The starting design is a 125-residue nanobody modelled against a DUF6998 domain-containing protein from Bartonella. Every structure and outcome here is computed, so the effects on binding are a model's plausible guesses rather than measurements.

Target: MASSPTILKQSIAELLAICDKLREAYPARSFALDGVLLGDIGKTLAEADYFLKILSPKQQQHNAVSTHPDNHGAKIELRVTMQDSIFYMGVTEERVPDYYLGLKIKHNGDLEEIYNGPGWLINEYFGFKNKQIKTTSRTLDIKRLKQLNKDPRANLKIRKRP

Starting nanobody: QVQLVESGGGSVQAGGSLRLSCVASGDTSYTKIMGWFRQAPGKEREGVAALRISDGSTYYADSVKGRFTVSLDNAKNTVYLQMNSLKPEDTALYYCAARNLSFSVYGRSANYLYWGQGTQVTVSA

Co-folded model of the target and the binder:
Amino acid sequence: MASSPTILKQSIAELLAICDKLREAYPARSFALDGVLLGDIGKTLAEADYFLKILSPKQQQHNAVSTHPDNHGAKIELRVTMQDSIFYMGVTEERVPDYYLGLKIKHNGDLEEIYNGPGWLINEYFGFKNKQIKTTSRTLDIKRLKQLNKDPRANLKIRKRP
Amino acid sequence: QVQLVESGGGSVQAGGSLRLSCVASGDTSYTKIMGWFRQAPGKEREGVAALRISDGSTYYADSVKGRFTVSLDNAKNTVYLQMNSLKPEDTALYYCAARNLSFSVYGRSANYLYWGQGTQVTVSA
């Protein structure tokens, strides 16, 4: 069922090499690998590595669901980044996911877990519960999220495939 | 944090009834499911019943189905366990538990974050 992750990891290295060539030629701009392309790469890698399924309609507050028996059907917000910060859309009670899976994509295409745990814990930790928050995303610091990922209350996680 | 306090335990004869209460206090804004567990001496803690707050969905262990009913009073932040047709096998320490995840009413004890201290139920033959 899984597509070849080797193609994706090799492609990331090639894309980054192209970005490096562009930066050398045009040093005033970053040419960062980001946006919809990075999101699609991250979703594909995550489906291969985790018991989750990406949802097709783009209207939902969450973009994946768990396929593992322990938490089957749990709502997942999956985000990826190559930067020091990562998007979070679950800031309101209506949008908070069961789980947030925040992943950093390394230059070699490997995934690093930034946070894998309940969405409510993010909202408590960052103080979103007690604010009148408009329907916007937040950019969260990945160092703080990595620290929160060590909290015992985040011990229920989206399961990785063997 | 959520604090849970159980009450209503006691001794009854087989065939009798008891109603357990569990009052939740503290920050319950993230609580999605309330459950009842029990532990008999020398046995593992087992799930008895649970209720999802958002839609009222319930779960019952096969050993208590048809005899026990879980219910919720949102105004009092209180979950109840009505236990009818009690058997000596129902003798145990009964715990109230709460969890912040809503994806399934059926849940393992590991999915529950907050626990009460328990109330004893003793059913004599």
């Amino acid at each position: 069922m899984a597509s070849s992750p080797t193609i994706l990891k090799q492609s990331i290295a090639e894309l980054l090499a192209i970005c490096d060539k562009l930066r050398e030629a045009y040093p005033a701009r970053s040419f960062a690998l980001d946006g919809v392309l990075l999101g699609d790469i991250g979703k594909t890698l995550a489906e291969a590595d985790y018991f989750l399924k990406i949802l097709s309609p783009k209207q939902q507050q969450h973009n994946a669901v768990s396929t593992h028996p322990d938490n089957h059907g749990a709502k997942i917000e999956l985000r990826v980044t190559m930067q020091d910060s990562i998007f979070y859309m679950g800031v309101t009670e209506e949008r908070v996911p069961d789980y947030y899976l925040g992943l950093k994509i390394k230059h070699n295409g490997d995934l690093e877990e930034i946070y894998n745990g309940p969405g409510w814990l993010i909202n408590e930790y960052f103080g979103f519960k007690n604010k009148q928050i408009k329907t916007t995303s937040r950019t969260l610091d990945i160092k703080r999220l990595k620290q929160l990922n060590k909290d015992p209350r985040a011990n229920l996680k989206i399961r990785k495939r063997p | 944090q959520v604090q849970l306090v159980e009450s209503g335990g006691g001794s009854v004869q087989a065939g009798g009834s008891l109603r357990l209460s569990c009052v939740a206090s503290g920050d319950t804004s993230y609580t999605k499911i309330m459950g009842w567990f029990r532990q008999a001496p020398g046995k593992e803690r087992e799930g008895v019943a649970a209720l999802r707050i958002s839609d009222g969905s319930t779960y019952y262990a096969d050993s208590v189905k048809g005899r026990f009913t879980v219910s919720l009073d949102n105004a009092k932040n209180t979950v109840y366990l009505q236990m009818n047709s009690l058997k000596p096998e129902d003798t145990a320490l009964y715990y109230c538990a709460a969890r912040n995840l809503s994806f399934s009413v059926y849940g393992r004890s590991a999915n529950y974050l907050y626990w009460g201290q328990g109330t004893q139920v003793t059913v004599s033959a």

Residues are numbered sequentially along each chain, without an antibody numbering scheme. The nanobody sits on the target through CDR1 and CDR3. In CDR1, D27 and K32 form salt bridges with target K129 and E93, respectively, and Y30 lies against target W120 and K129. In CDR3, N100 and L113 also meet target W120, while L101, S102 and F103 gather around target D98. R108 pairs with target D70.

## Mutant 1: N111L

N111L, in CDR3, is predicted to be helpful and gives the new working design. Leucine only grazes target D70 and L156, as asparagine did, although binder V105 now rests against target N71. A nonpolar side chain may suit the neighborhood of target L156, but the local contacts do little to explain the gain.

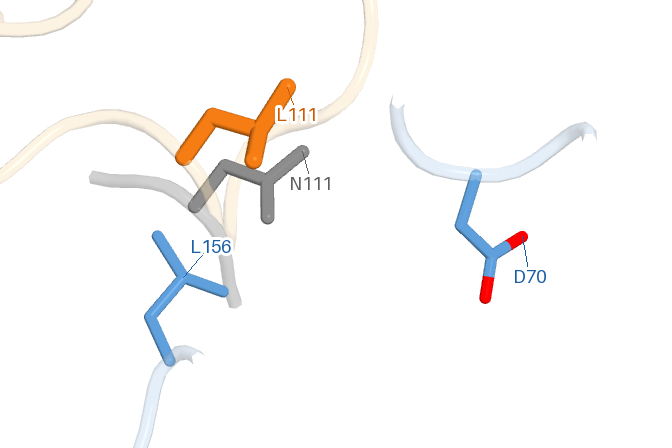
N111L near target D70 and L156, with the old side chain in gray, the new one in orange and target residues in blue. These views use one predicted model apiece and draw its polar contacts as dashes; some don't hold up in repeat predictions, and the text doesn't count them.

## Mutant 2: Y30L, N100I, S102N

Together, Y30L, N100I and S102N are predicted to bind far worse, and the model cannot place the mutant reliably. Binder Y30 and N100 flanked target W120, and S102 hydrogen-bonded to target D98. Losing the ring or the hydroxyls could matter, but the replacements cannot be judged separately.

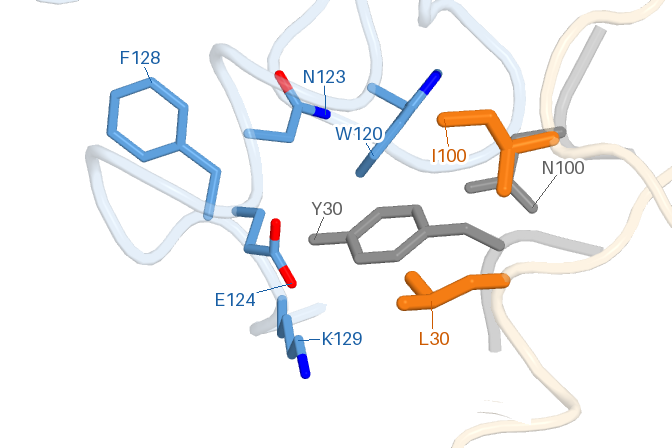
Y30L and N100I, overlaid on the earlier pose, with target W120, N123, E124 and K129.

## Mutant 3: L101F, V105T, R108Y

With L101F, V105T and R108Y, the nanobody is much less likely to bind, by the model. The original side chains touched target D98, N71 and D70, respectively, and no dependable pose remains. Removing a positive charge beside target D70 is one possible cause.

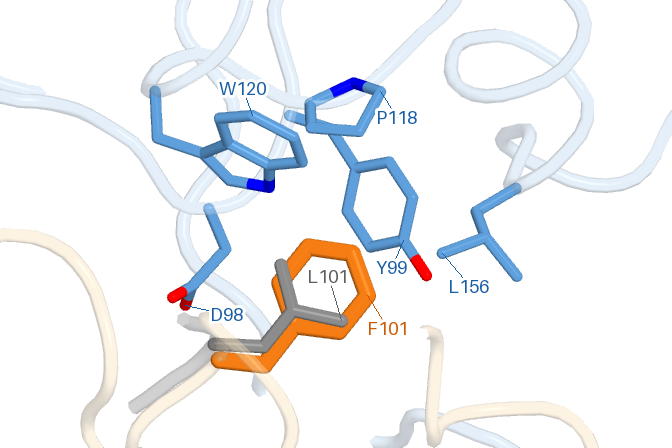
L101F with target D98, Y99, P118 and W120.

## Mutant 4: L101K

L101K alone is predicted to be very harmful, leaving the pose uncertain. Leucine rested against target D98, so lysine might seem a natural partner. However, target Y99 and P118 are also nearby, and their largely nonpolar surfaces may accommodate a charge poorly.

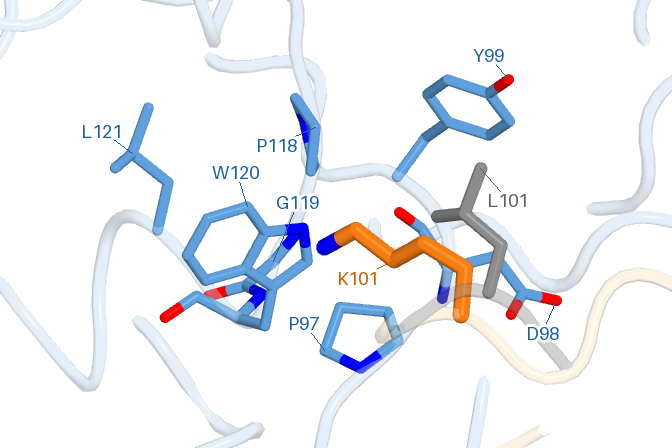
L101K, overlaid on the earlier pose, with target D98, Y99, P118 and W120.

## Mutant 5: N100S, L101I, R108K

The combination of N100S, L101I and R108K is predicted to bind much worse. The old residues met target W120, D98 and D70, respectively; the new ones have no trustworthy placement. Each replacement is chemically conservative, so side-chain shape and reach may matter here.

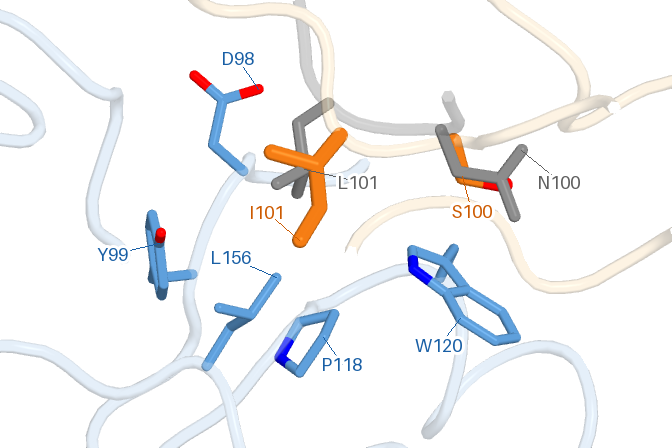
L101I and N100S with target D98, Y99, P118 and W120.

## Mutant 6: S29E, S102R, L111W

S29E, S102R and L111W make binding far less likely, by the model, which settles on no clear pose. Binder S29 and L111 touched the target only lightly, whereas S102 hydrogen-bonded to target D98. Arginine may be too long to take over that role, though all three replacements add bulk.

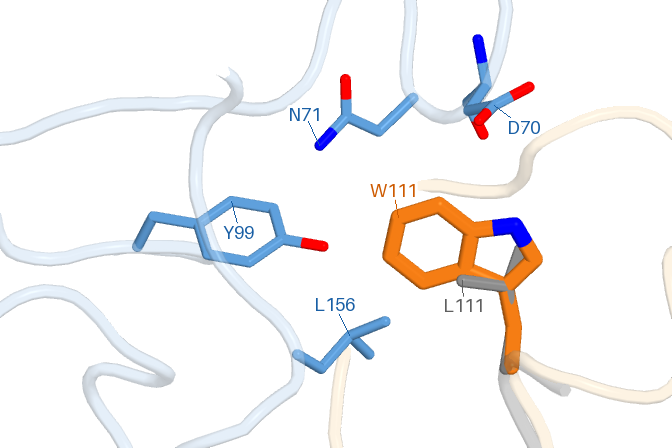
L111W, overlaid on the earlier pose, with target D70, N71, Y99 and L156.

## Mutant 7: L101V, F103E, L113M

L101V, F103E and L113M are predicted to be strongly harmful as a set, and the placement becomes unreliable. The leucines touched target D98 and W120, while binder F103 covered target N71, A74, D98 and Y99. Swapping that ring for a negative charge near an aspartate is a plausible, unisolated cause.

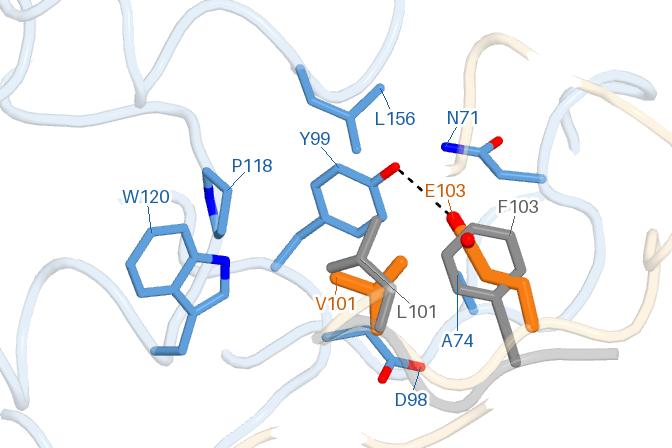
F103E and L101V with target N71, A74, D98 and Y99.

## Mutant 8: S29Y

The CDR1 mutant S29Y is predicted to bind far worse and has no convincing pose. Serine merely brushed target E93 and K129, so lost contacts explain little. A large ring may crowd the interface or reshape the loop.

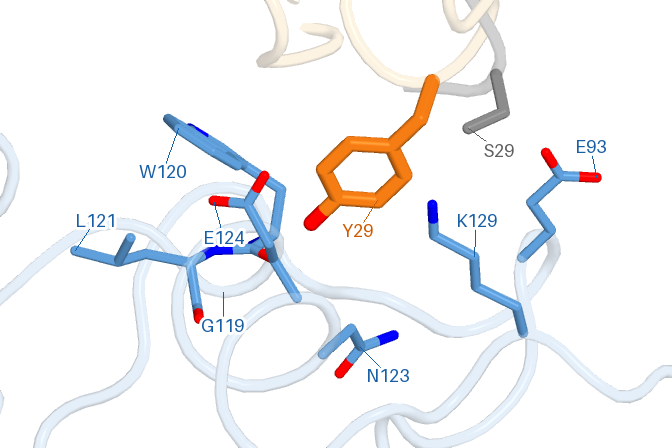
S29Y, overlaid on the earlier pose, with target E93, W120, E124 and K129.

## Mutant 9: A110K

A110K, in CDR3, is more likely to bind, by the model, and joins N111L in the working design. Alanine had no consistent contact, and lysine just reaches target L156. The clearer changes are in CDR1: Y30 meets target E93 and hydrogen-bonds to target N123, while K32 bonds to the backbone of target E93. The benefit may therefore be indirect.

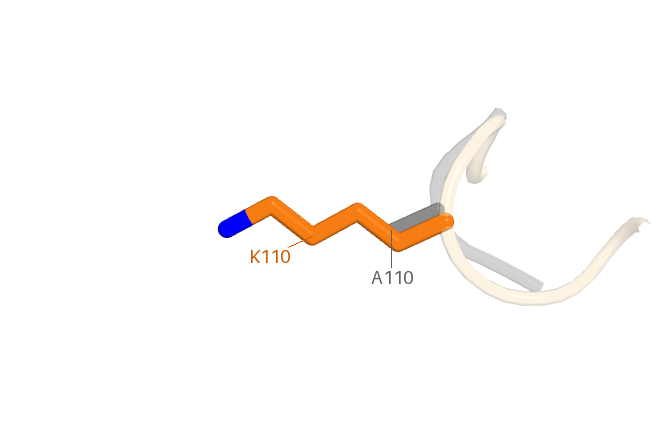
A110K, with no target residue close enough to be drawn.

## Mutant 10: S29H

S29H is predicted to be harmful. Histidine presses on target E93 more than serine did, but binder Y30 loses target E93, V96 and its hydrogen bond to N123, meeting E124 instead. Binder D27 also approaches that like-charged glutamate. Bulk at position 29 seems to displace its neighbors.

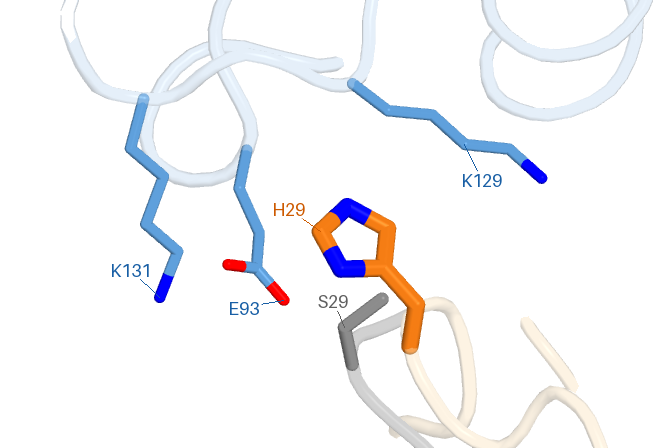
S29H with target E93, K129 and K131.

## Mutant 11: I33V, L101Y, L111F

I33V, L101Y and L111F are predicted to bind better, and all enter the working design. Binder Y101 extends leucine's contact with target D98 to Y99 and P118. Binder F111 keeps target L156 and adds D70 and N71, while position 33 stays out of steady contact.

Binder K110 also gains a salt bridge to target D70, though it nears the positive target R159. Binder F103 gives up target D98 and Y99, and K32 loses its backbone bond. Broader aromatic packing plausibly outweighs these costs, but no single replacement can take the credit.

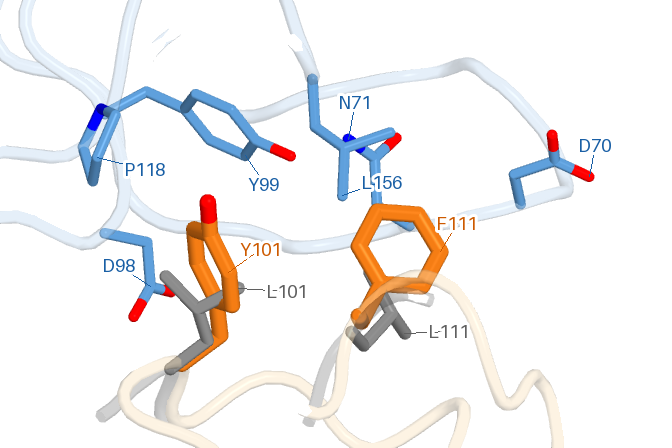
L101Y and L111F with target D70, N71, D98, Y99, P118 and L156.

## Mutant 12: N100Y

N100Y is predicted to be harmless but no improvement, so asparagine stays. Both side chains lie against target W120, and binder Y30 adds a contact with target E124. There appears to be room for a ring, with little to gain from it.

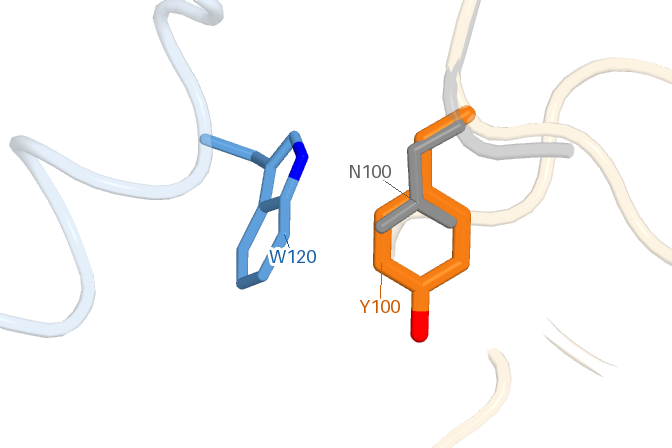
N100Y beside target W120.

## Mutant 13: S29N, Y30Q, F111S

By the model, S29N, Y30Q and F111S leave the nanobody far less likely to bind, with no reliable pose. Binder S29 was hydrogen-bonding to target K129, Y30 covered target W120, N123 and K129, and F111 covered target D70, N71 and L156. Stripping rings from both loops probably removes too much packing.

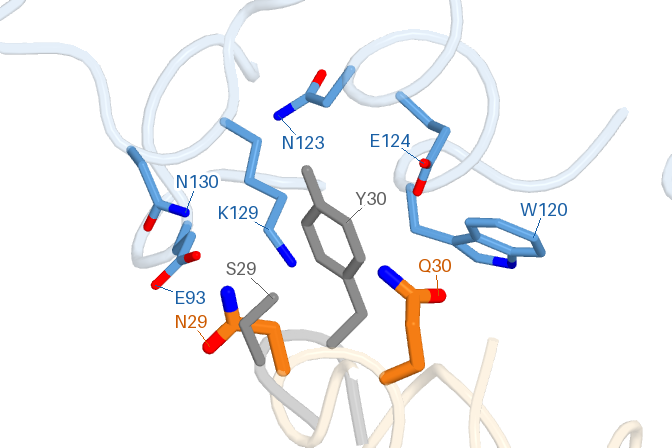
Y30Q and S29N, overlaid on the earlier pose, with target E93, W120, N123 and K129.

## Mutant 14: K32R, M34L, S57N

K32R, M34L and S57N are predicted to be helpful and are carried forward together. In CDR1, lysine only skimmed target E93 and V96, whereas arginine hydrogen-bonds to the E93 backbone, a task suited to its long guanidinium-tipped side chain. Positions 34 and 57, the latter in CDR2, make no steady target contact before or after, but could still contribute through the nanobody's own structure.

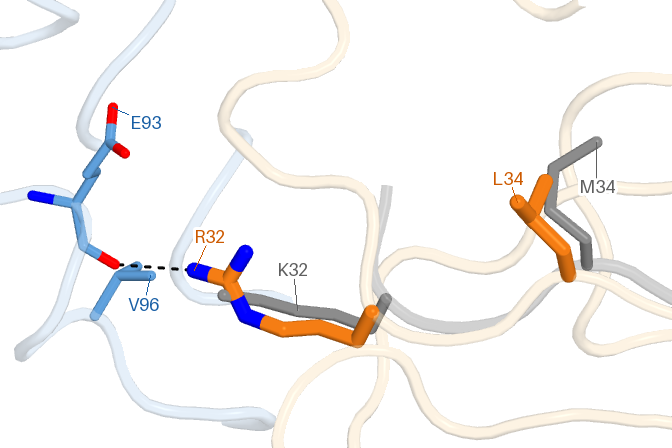
K32R and M34L with target E93 and V96.

## Mutant 15: S102F

S102F is predicted to bind much worse. The binder's backbone still hydrogen-bonds to target D98, but the side-chain bond disappears with the hydroxyl. This suggests that the aspartate needs a small polar partner, consistent with the earlier mutants carrying asparagine or arginine here.

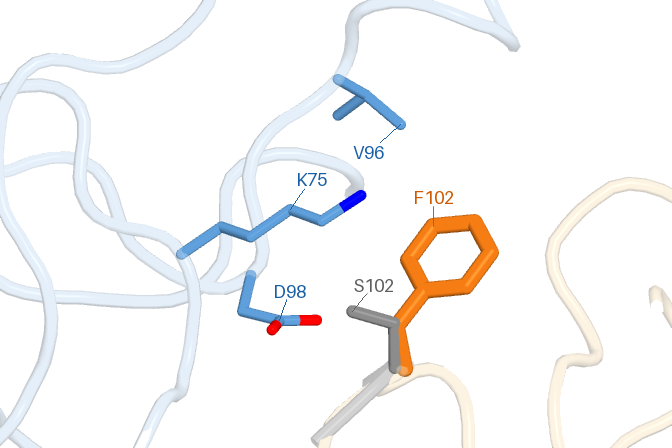
S102F with target K75, V96 and D98.

## Mutant 16: Y30Q

On its own, Y30Q is less likely to bind, by the model. Tyrosine spanned target E93, V96, W120 and K129, while glutamine retains only W120. A narrow, flexible side chain apparently cannot cover the same surface as a ring.

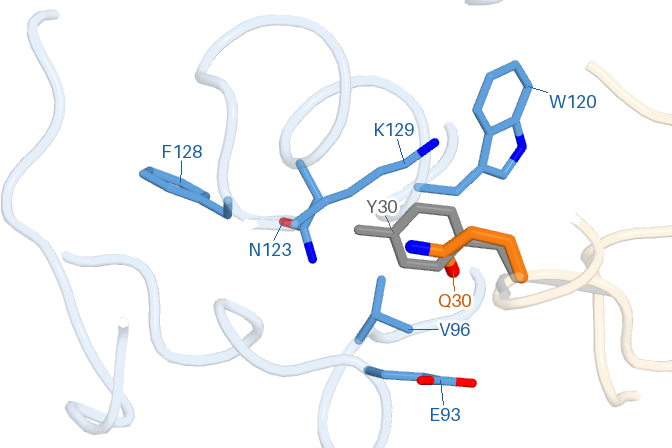
Y30Q with target E93, V96, W120 and K129.

## Mutant 17: S104Y

S104Y, in CDR3, is predicted to be harmful, so serine remains. Either side chain makes only glancing contact with target H72. The ring adds no packing, and the contacts do not explain the loss.

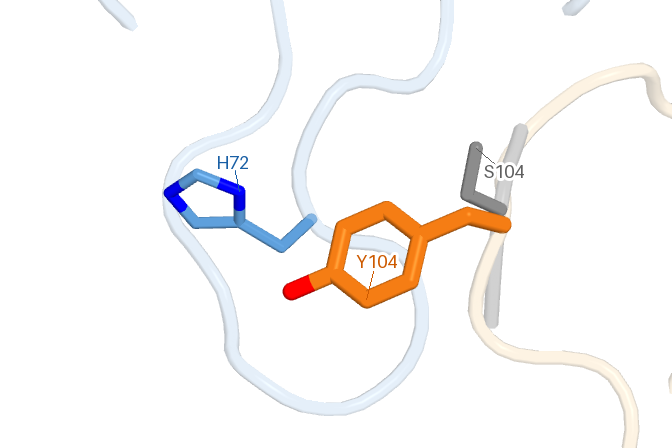
S104Y near target H72.

## The final design

The best design overall is mutant 14, which differs from the start by K32R, I33V, M34L, S57N, L101Y, A110K and N111F. It is predicted to bind far better than the starting nanobody, and its interface is modelled with confidence.

Final nanobody: QVQLVESGGGSVQAGGSLRLSCVASGDTSYTRVLGWFRQAPGKEREGVAALRISDGNTYYADSVKGRFTVSLDNAKNTVYLQMNSLKPEDTALYYCAARNYSFSVYGRSKFYLYWGQGTQVTVSA

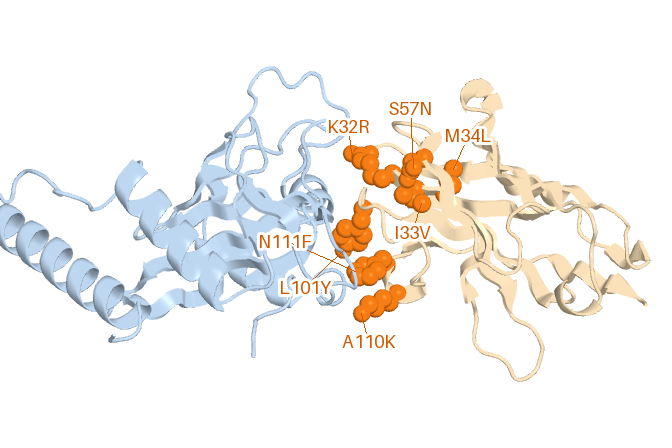
The final complex, with the target in pale blue, the binder in pale orange and side chains that differ from the start as orange spheres.

## What this target wants

In CDR1, the predictions favor tyrosine at binder position 30, spread across target E93, V96, W120 and K129, with a small serine beside it at 29. D27 pairs with target K129, and R32 reaches the backbone of target E93.

In CDR3, they favor serine at 102 to hydrogen-bond with target D98. Around it, the best design uses Y101 against target D98, Y99 and P118, F103 against target N71 and A74, and F111 against target D70, N71 and L156. Positive R108 and K110 complement target D70, while N100 and L113 rest on target W120. Support for the rings at 101 and 111 and for R32 comes from combined replacements, and aromaticity is no guarantee: mutants containing F101 or W111 fare poorly in the model.

The predictions argue against rings at 29, 102 and 104, lysine at 101, and giving up the ring at 30. Extra bulk seems most useful where it finds target surface to cover without disturbing its neighbors.